Designing an antibody against a DUF2703 protein

A histidine on a helix stands out at this site, touched by both chains of the starting antibody Fv. It belongs to the target, a DUF2703 domain-containing protein from Nitrospiraceae. All structures and binding outcomes here are computed, with no measurements behind them.

Target: MIIEVFYFDGCPSYPKAVEQVQKVLKEERLDLSIDSVPVETHEEALAHRFLRSPTIRVNGLDIEVQARAREDFGLKCRLYQTGGILVGLPDANLIKESLRESLKE

Starting antibody: VH: QVQLQESGPGLVAPSQSLSITCTVSGFSLTKSDVNWVRQPPGKGLEWLGMIFVQGFAAYNSALKSRLSISKDNSKSQVFLKMNSLHTDDTARYYCAREDLNEFDYWGQGTTVTVSS VL: DIVLTQSPASLSASVGETVTITCRASGNIRGLLAWYQQKQGKSPQLLVYYATKLADGVPSRFSGSGSGTQYSLKINSLQPDDFGSYYCQHDGDFSWTFGGGTKLEIK

Antibody residues are marked heavy or light and numbered sequentially along each chain. Unmarked residues, such as that histidine, H42, are the target's.

1. What does light R30Y + light F94V do, when the arginine grazes D9 and G10 and the phenylalanine rests on C77 and L79? Prediction: Computed binding goes down, and the starting design stays. The tyrosine meets G10, but the valine reaches only L79, so lost packing on C77 may contribute.

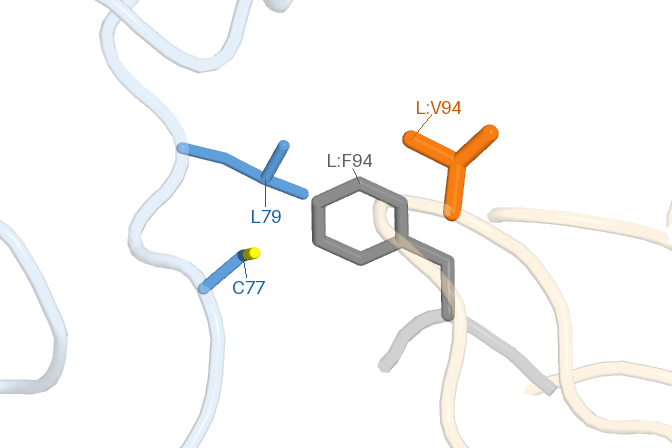
Light F94V is shown with the old side chain gray, the new one orange and target C77 and L79 blue. In every panel, a dashed line is a polar contact in that particular model; a bond that most other predictions lack is treated as absent in the text.

2. Heavy L100 in CDR-H3 nestles against H42, L46 and F73, while framework light Y49 touches H42. How does heavy L100R + light Y49W fare? Prediction: It underperforms badly in silico and is dropped. No reliable pose emerges, though a charge could be costly on this largely nonpolar patch.

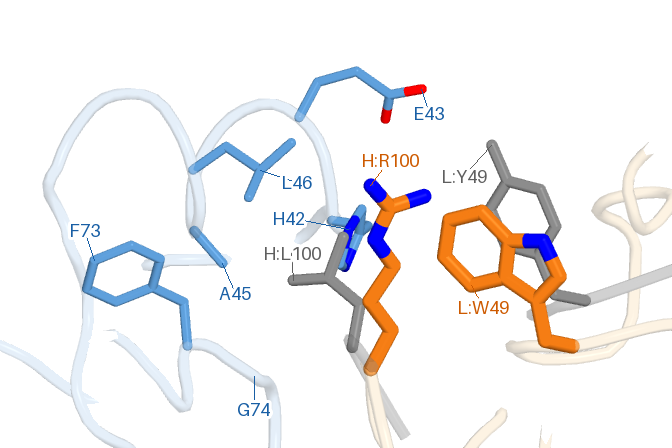
Heavy L100R + light Y49W appears with target H42, E43, L46 and F73.

3. What about heavy L100P + light Y50H, replacing that same leucine and a tyrosine that touches L75 and hydrogen-bonds to the E40 backbone? Prediction: Computed binding is about level, and neither mutation is kept. In a shifted pose, proline touches only H42, while the new histidine contacts F8 and bonds to the L75 backbone. Gains may offset losses.

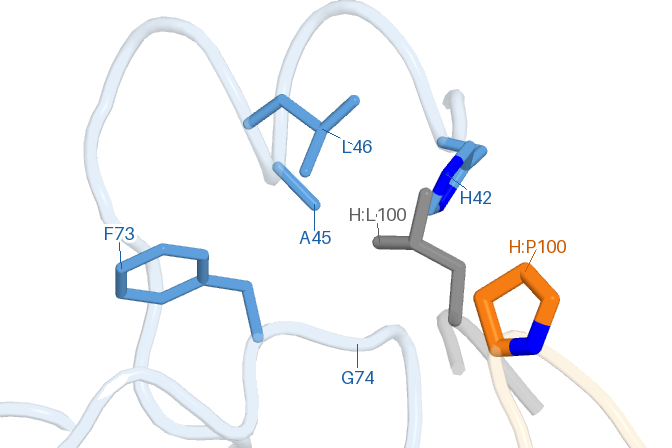
Heavy L100P is drawn with target H42, L46 and F73.

4. Heavy T30 has no steady target contact, and heavy Q54 lies against R70. What follows from heavy T30D + heavy Q54W? Prediction: This candidate is expected to be a much weaker binder and is discarded. Its placement is too uncertain for contacts to explain why.

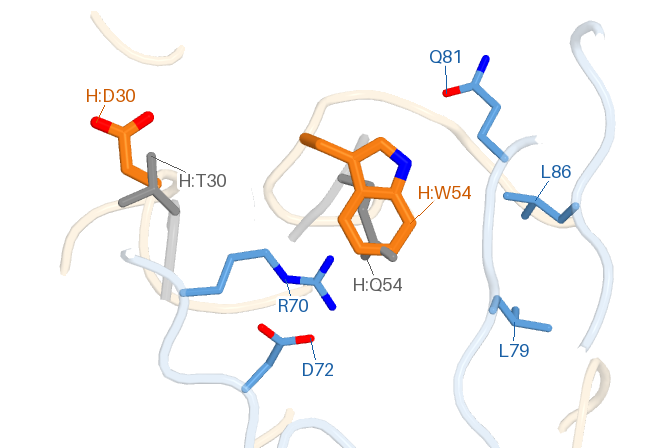
Heavy T30D + heavy Q54W appears with target R70, D72 and Q81.

5. How does heavy F52W + heavy L100R compare, given that the phenylalanine sits on L79 and the leucine on H42, L46 and F73? Prediction: It is far inferior by the score and is set aside. The model finds no dependable pose. Both candidates with this arginine fare alike, which casts suspicion on it without isolating it.

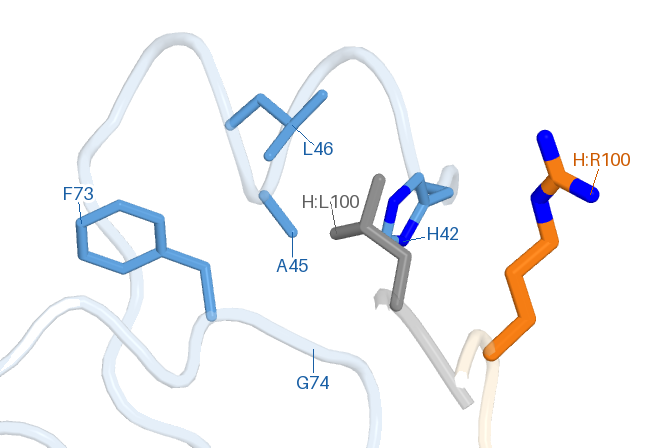
Heavy L100R is shown with target H42, L46 and F73.

6. Heavy N101 touches L75 and hydrogen-bonds to its backbone, while light L32 only brushes it. What happens with heavy N101E + light L32V? Prediction: Predicted binding is weaker, so the start remains best. Valine still brushes L75, but glutamate has no steady contact, and the backbone bond between heavy L100 and H42 disappears. A neutral amide may suit this spot better.

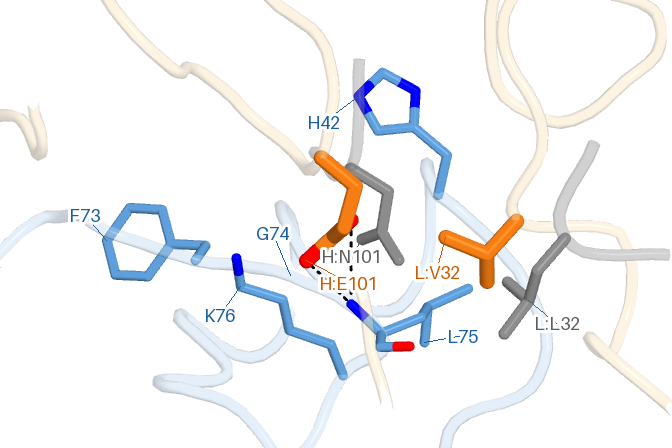
Heavy N101E + light L32V appears with target H42, L75 and K76.

7. What comes of heavy L100I + light F94N, changing the leucine on H42, L46 and F73 and the phenylalanine on C77 and L79? Prediction: It outperforms the start in silico and becomes the best design so far. Isoleucine adds A45 to the packing, asparagine hydrogen-bonds to K76, and light K53 gains a salt bridge with E43. Either mutation could be responsible.

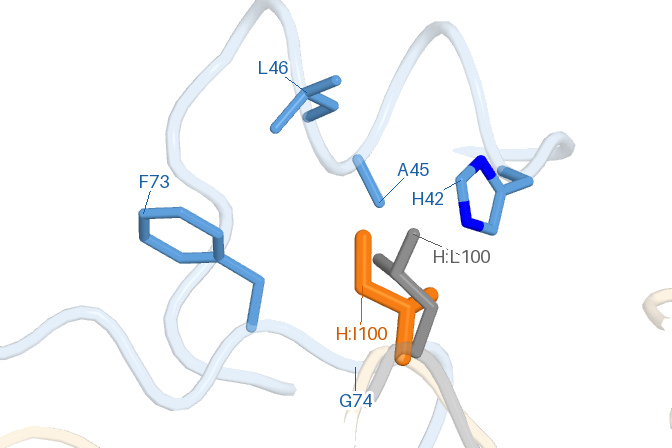
Heavy L100I is drawn with target H42, A45, L46 and F73.

8. Heavy Q54 now meets R70 and the L79 backbone, and light Y50 meets E40, T41 and L75. Where does heavy Q54W + light Y50R lead? Prediction: Computed binding goes down sharply, and the pair is dropped. Tryptophan bonds to Q81 and arginine to the D9 backbone, but the pose shifts. Heavy F52 leaves L79 and heavy N101 loses its L75 bond, losses that may outweigh the gains.

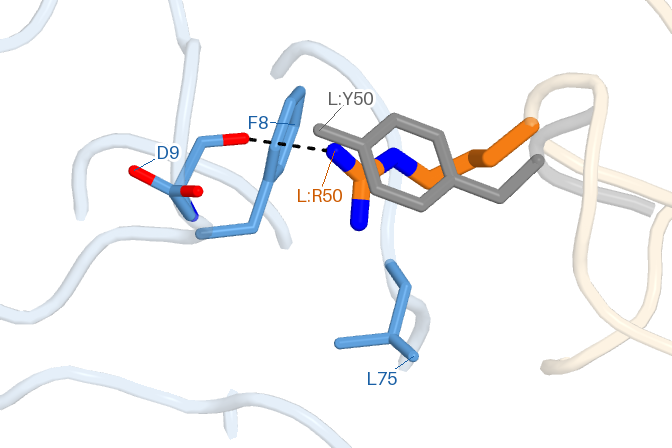
Light Y50R appears with target F8, D9 and L75, the old binder overlaid on the new pose.

9. What is the effect of heavy D99H + light L32I, where the aspartate lacks a steady target partner and the leucine leans on L75? Prediction: Predicted binding is stronger, and both mutations carry forward. Histidine just grazes H42, isoleucine grazes L75, and heavy K31 gains a backbone bond with E71. The mutated residues' faint contacts do not explain the gain.

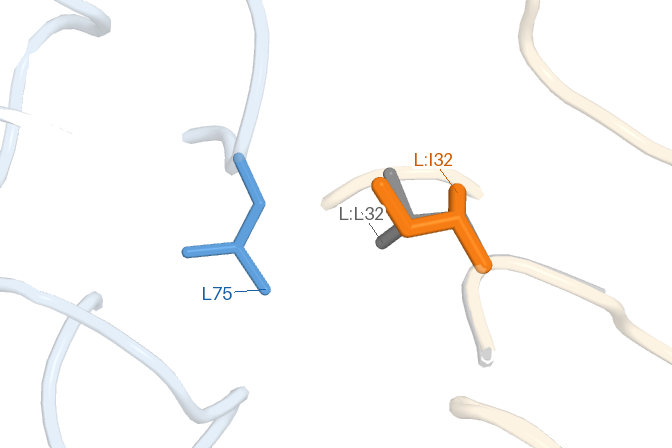
Light L32I is shown with target L75.

10. Light I32 skims L75, and light Y49 rests on H42. How does light I32K + light Y49F do? Prediction: It underperforms the best design so far in silico and is not kept. Phenylalanine retains H42, but light Y50 loses its E40 bond. Lysine brushes F8, L75 and K76, where like charges may repel.

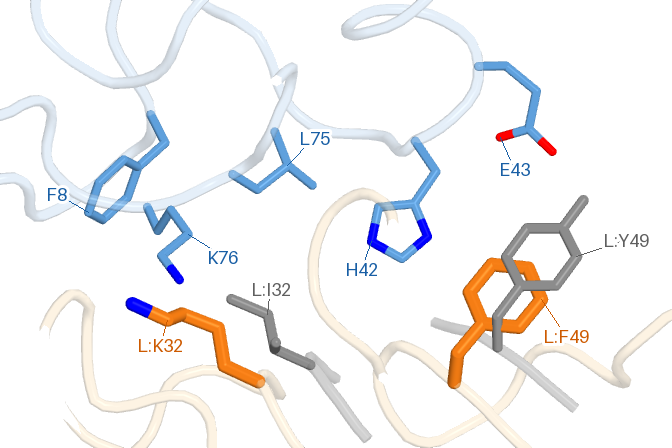
Light I32K + light Y49F appears with target F8, H42, L75 and K76.

11. Heavy I100 contacts H42, A45, L46 and F73, while light G92 has no lasting target contact. What does heavy I100V + light G92D bring? Prediction: Computed binding goes up, making this the best design so far. Valine keeps all but A45, and aspartate finds no steady partner, so the contacts leave the improvement unexplained.

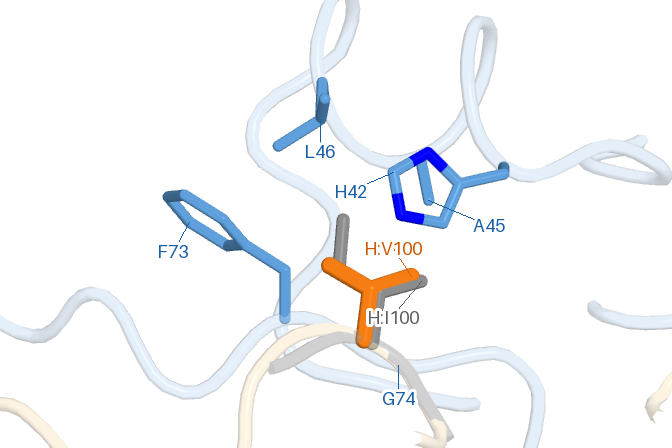
Heavy I100V is drawn with target H42, A45, L46 and F73.

12. What happens with heavy F103L + light G31K, at positions that make no steady contact with the target? Prediction: Predicted binding is essentially unchanged, and the pair is not adopted. Neither new side chain engages the target, which probably accounts for the tie.

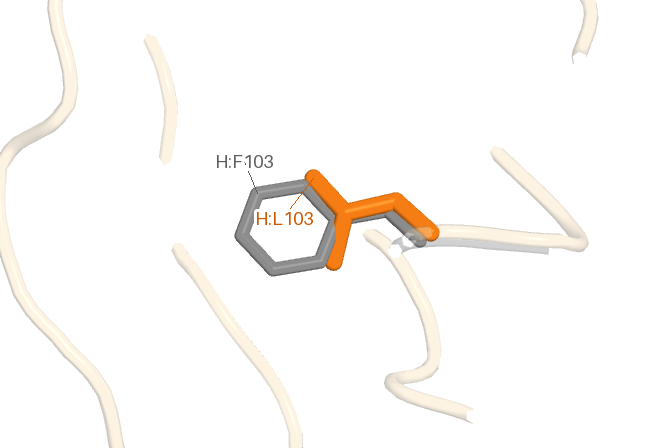
Heavy F103L is shown with no target residue near enough to draw.

13. Heavy F56 covers Q81, G84 and L86, whereas heavy A58 has no regular target partner. How does heavy F56V + heavy A58F compare? Prediction: The candidate is expected to be a weaker binder and is left behind. The new ring reaches L79, but valine holds only L86, suggesting that the relocated ring cannot replace the lost coverage.

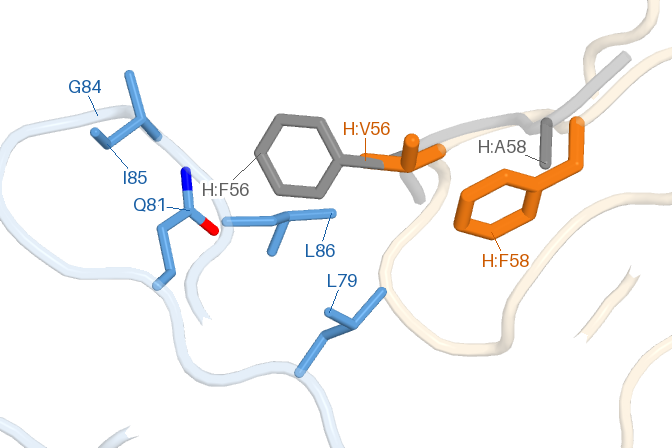
Heavy F56V + heavy A58F appears with target L79, Q81, G84 and L86.

14. What results from heavy V100W + heavy N101E, when the valine touches H42, L46 and F73 and the asparagine bonds to the L75 backbone? Prediction: Predicted binding is far weaker, and neither mutation stays. Both new residues touch more of the target, yet heavy K31 loses its E71 backbone bond and light Y50 its E40 bond. Added bulk or charge may disturb the surrounding fit.

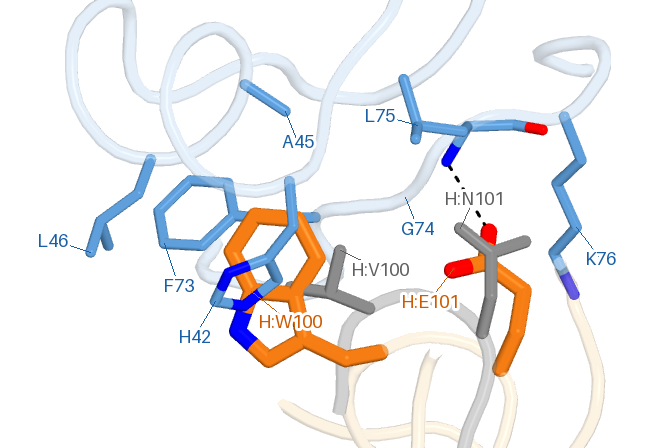
Heavy V100W + heavy N101E is drawn with target H42, L46, F73, G74 and L75.

15. Heavy F52 lies on L79, while light Y50 touches T41, H42 and L75 and bonds to the E40 backbone. What about heavy F52G + light Y50L? Prediction: It is inferior by the score and is dropped. Glycine loses L79, and heavy F56 contacts it at the expense of Q81 and L86. Leucine, lacking a hydroxyl, keeps only T41 and H42. Losing either ring could matter.

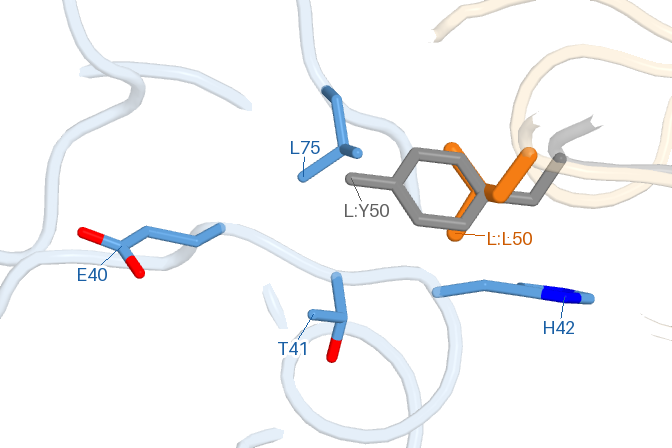
Light Y50L appears with target E40, T41, H42 and L75.

16. How does heavy F52L + heavy H99K fare, replacing the ring on L79 and a histidine that skims H42 and L46? Prediction: Computed binding goes down steeply, and the candidate is discarded. Leucine hardly reaches L79 and L86, lysine has no steady contact, and heavy N101 loses its packing against L75. Looser packing may contribute, but it does not explain a larger drop than in the glycine candidate.

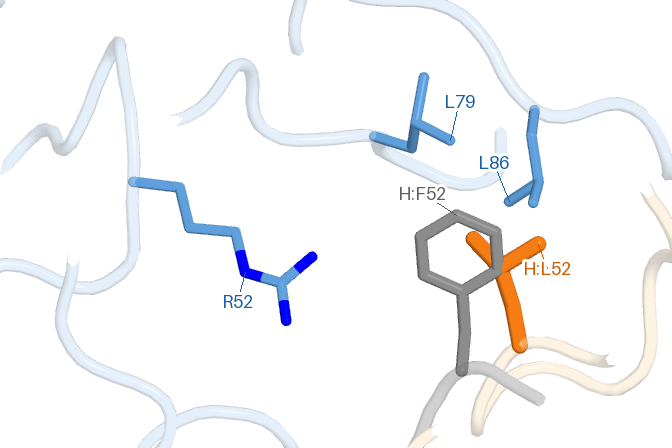
Heavy F52L is shown with target R52, L79 and L86.

The best design overall is candidate 11, which differs from the start by heavy D99H + heavy L100V + light L32I + light G92D + light F94N. Its predicted binding is far stronger than the start's, and its interface is confidently modelled.

Final antibody: VH: QVQLQESGPGLVAPSQSLSITCTVSGFSLTKSDVNWVRQPPGKGLEWLGMIFVQGFAAYNSALKSRLSISKDNSKSQVFLKMNSLHTDDTARYYCAREHVNEFDYWGQGTTVTVSS VL: DIVLTQSPASLSASVGETVTITCRASGNIRGILAWYQQKQGKSPQLLVYYATKLADGVPSRFSGSGSGTQYSLKINSLQPDDFGSYYCQHDDDNSWTFGGGTKLEIK

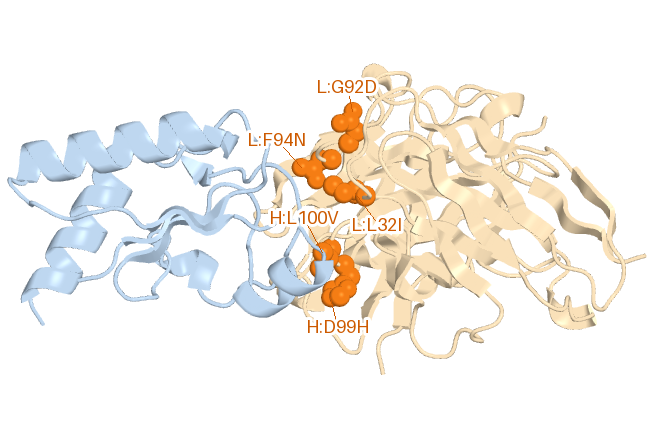
The final complex has the target pale blue, the antibody pale orange and the side chains that differ from the start as orange spheres.

The predictions favor a compact nonpolar side chain at heavy 100 against H42, L46 and F73, with valine or isoleucine in the improved designs. They also favor aromatic rings at heavy 52 on L79 and at heavy 56 across Q81, G84 and L86. Tyrosine at light 50 combines packing with a bond to the E40 backbone, although a candidate with histidine there ties. Because mutations come in pairs, these preferences are inferences.

Among polar contacts, the predictions favor asparagine at heavy 101 for the L75 backbone and at light 94 for K76. The final model also matches charges: heavy D33 and heavy E98 pair with R52, heavy E98 and light D91 with K76, heavy K31 with E71, light R30 with D9, and light K53 with E43.

The predictions argue against arginine or tryptophan at heavy 100, tryptophan at heavy 54, glutamate at heavy 101, positive charge at light 32 or light 50, and smaller replacements for the rings at heavy 52 and heavy 56. They favor preserving the existing fit over adding bulk to reach more of the target.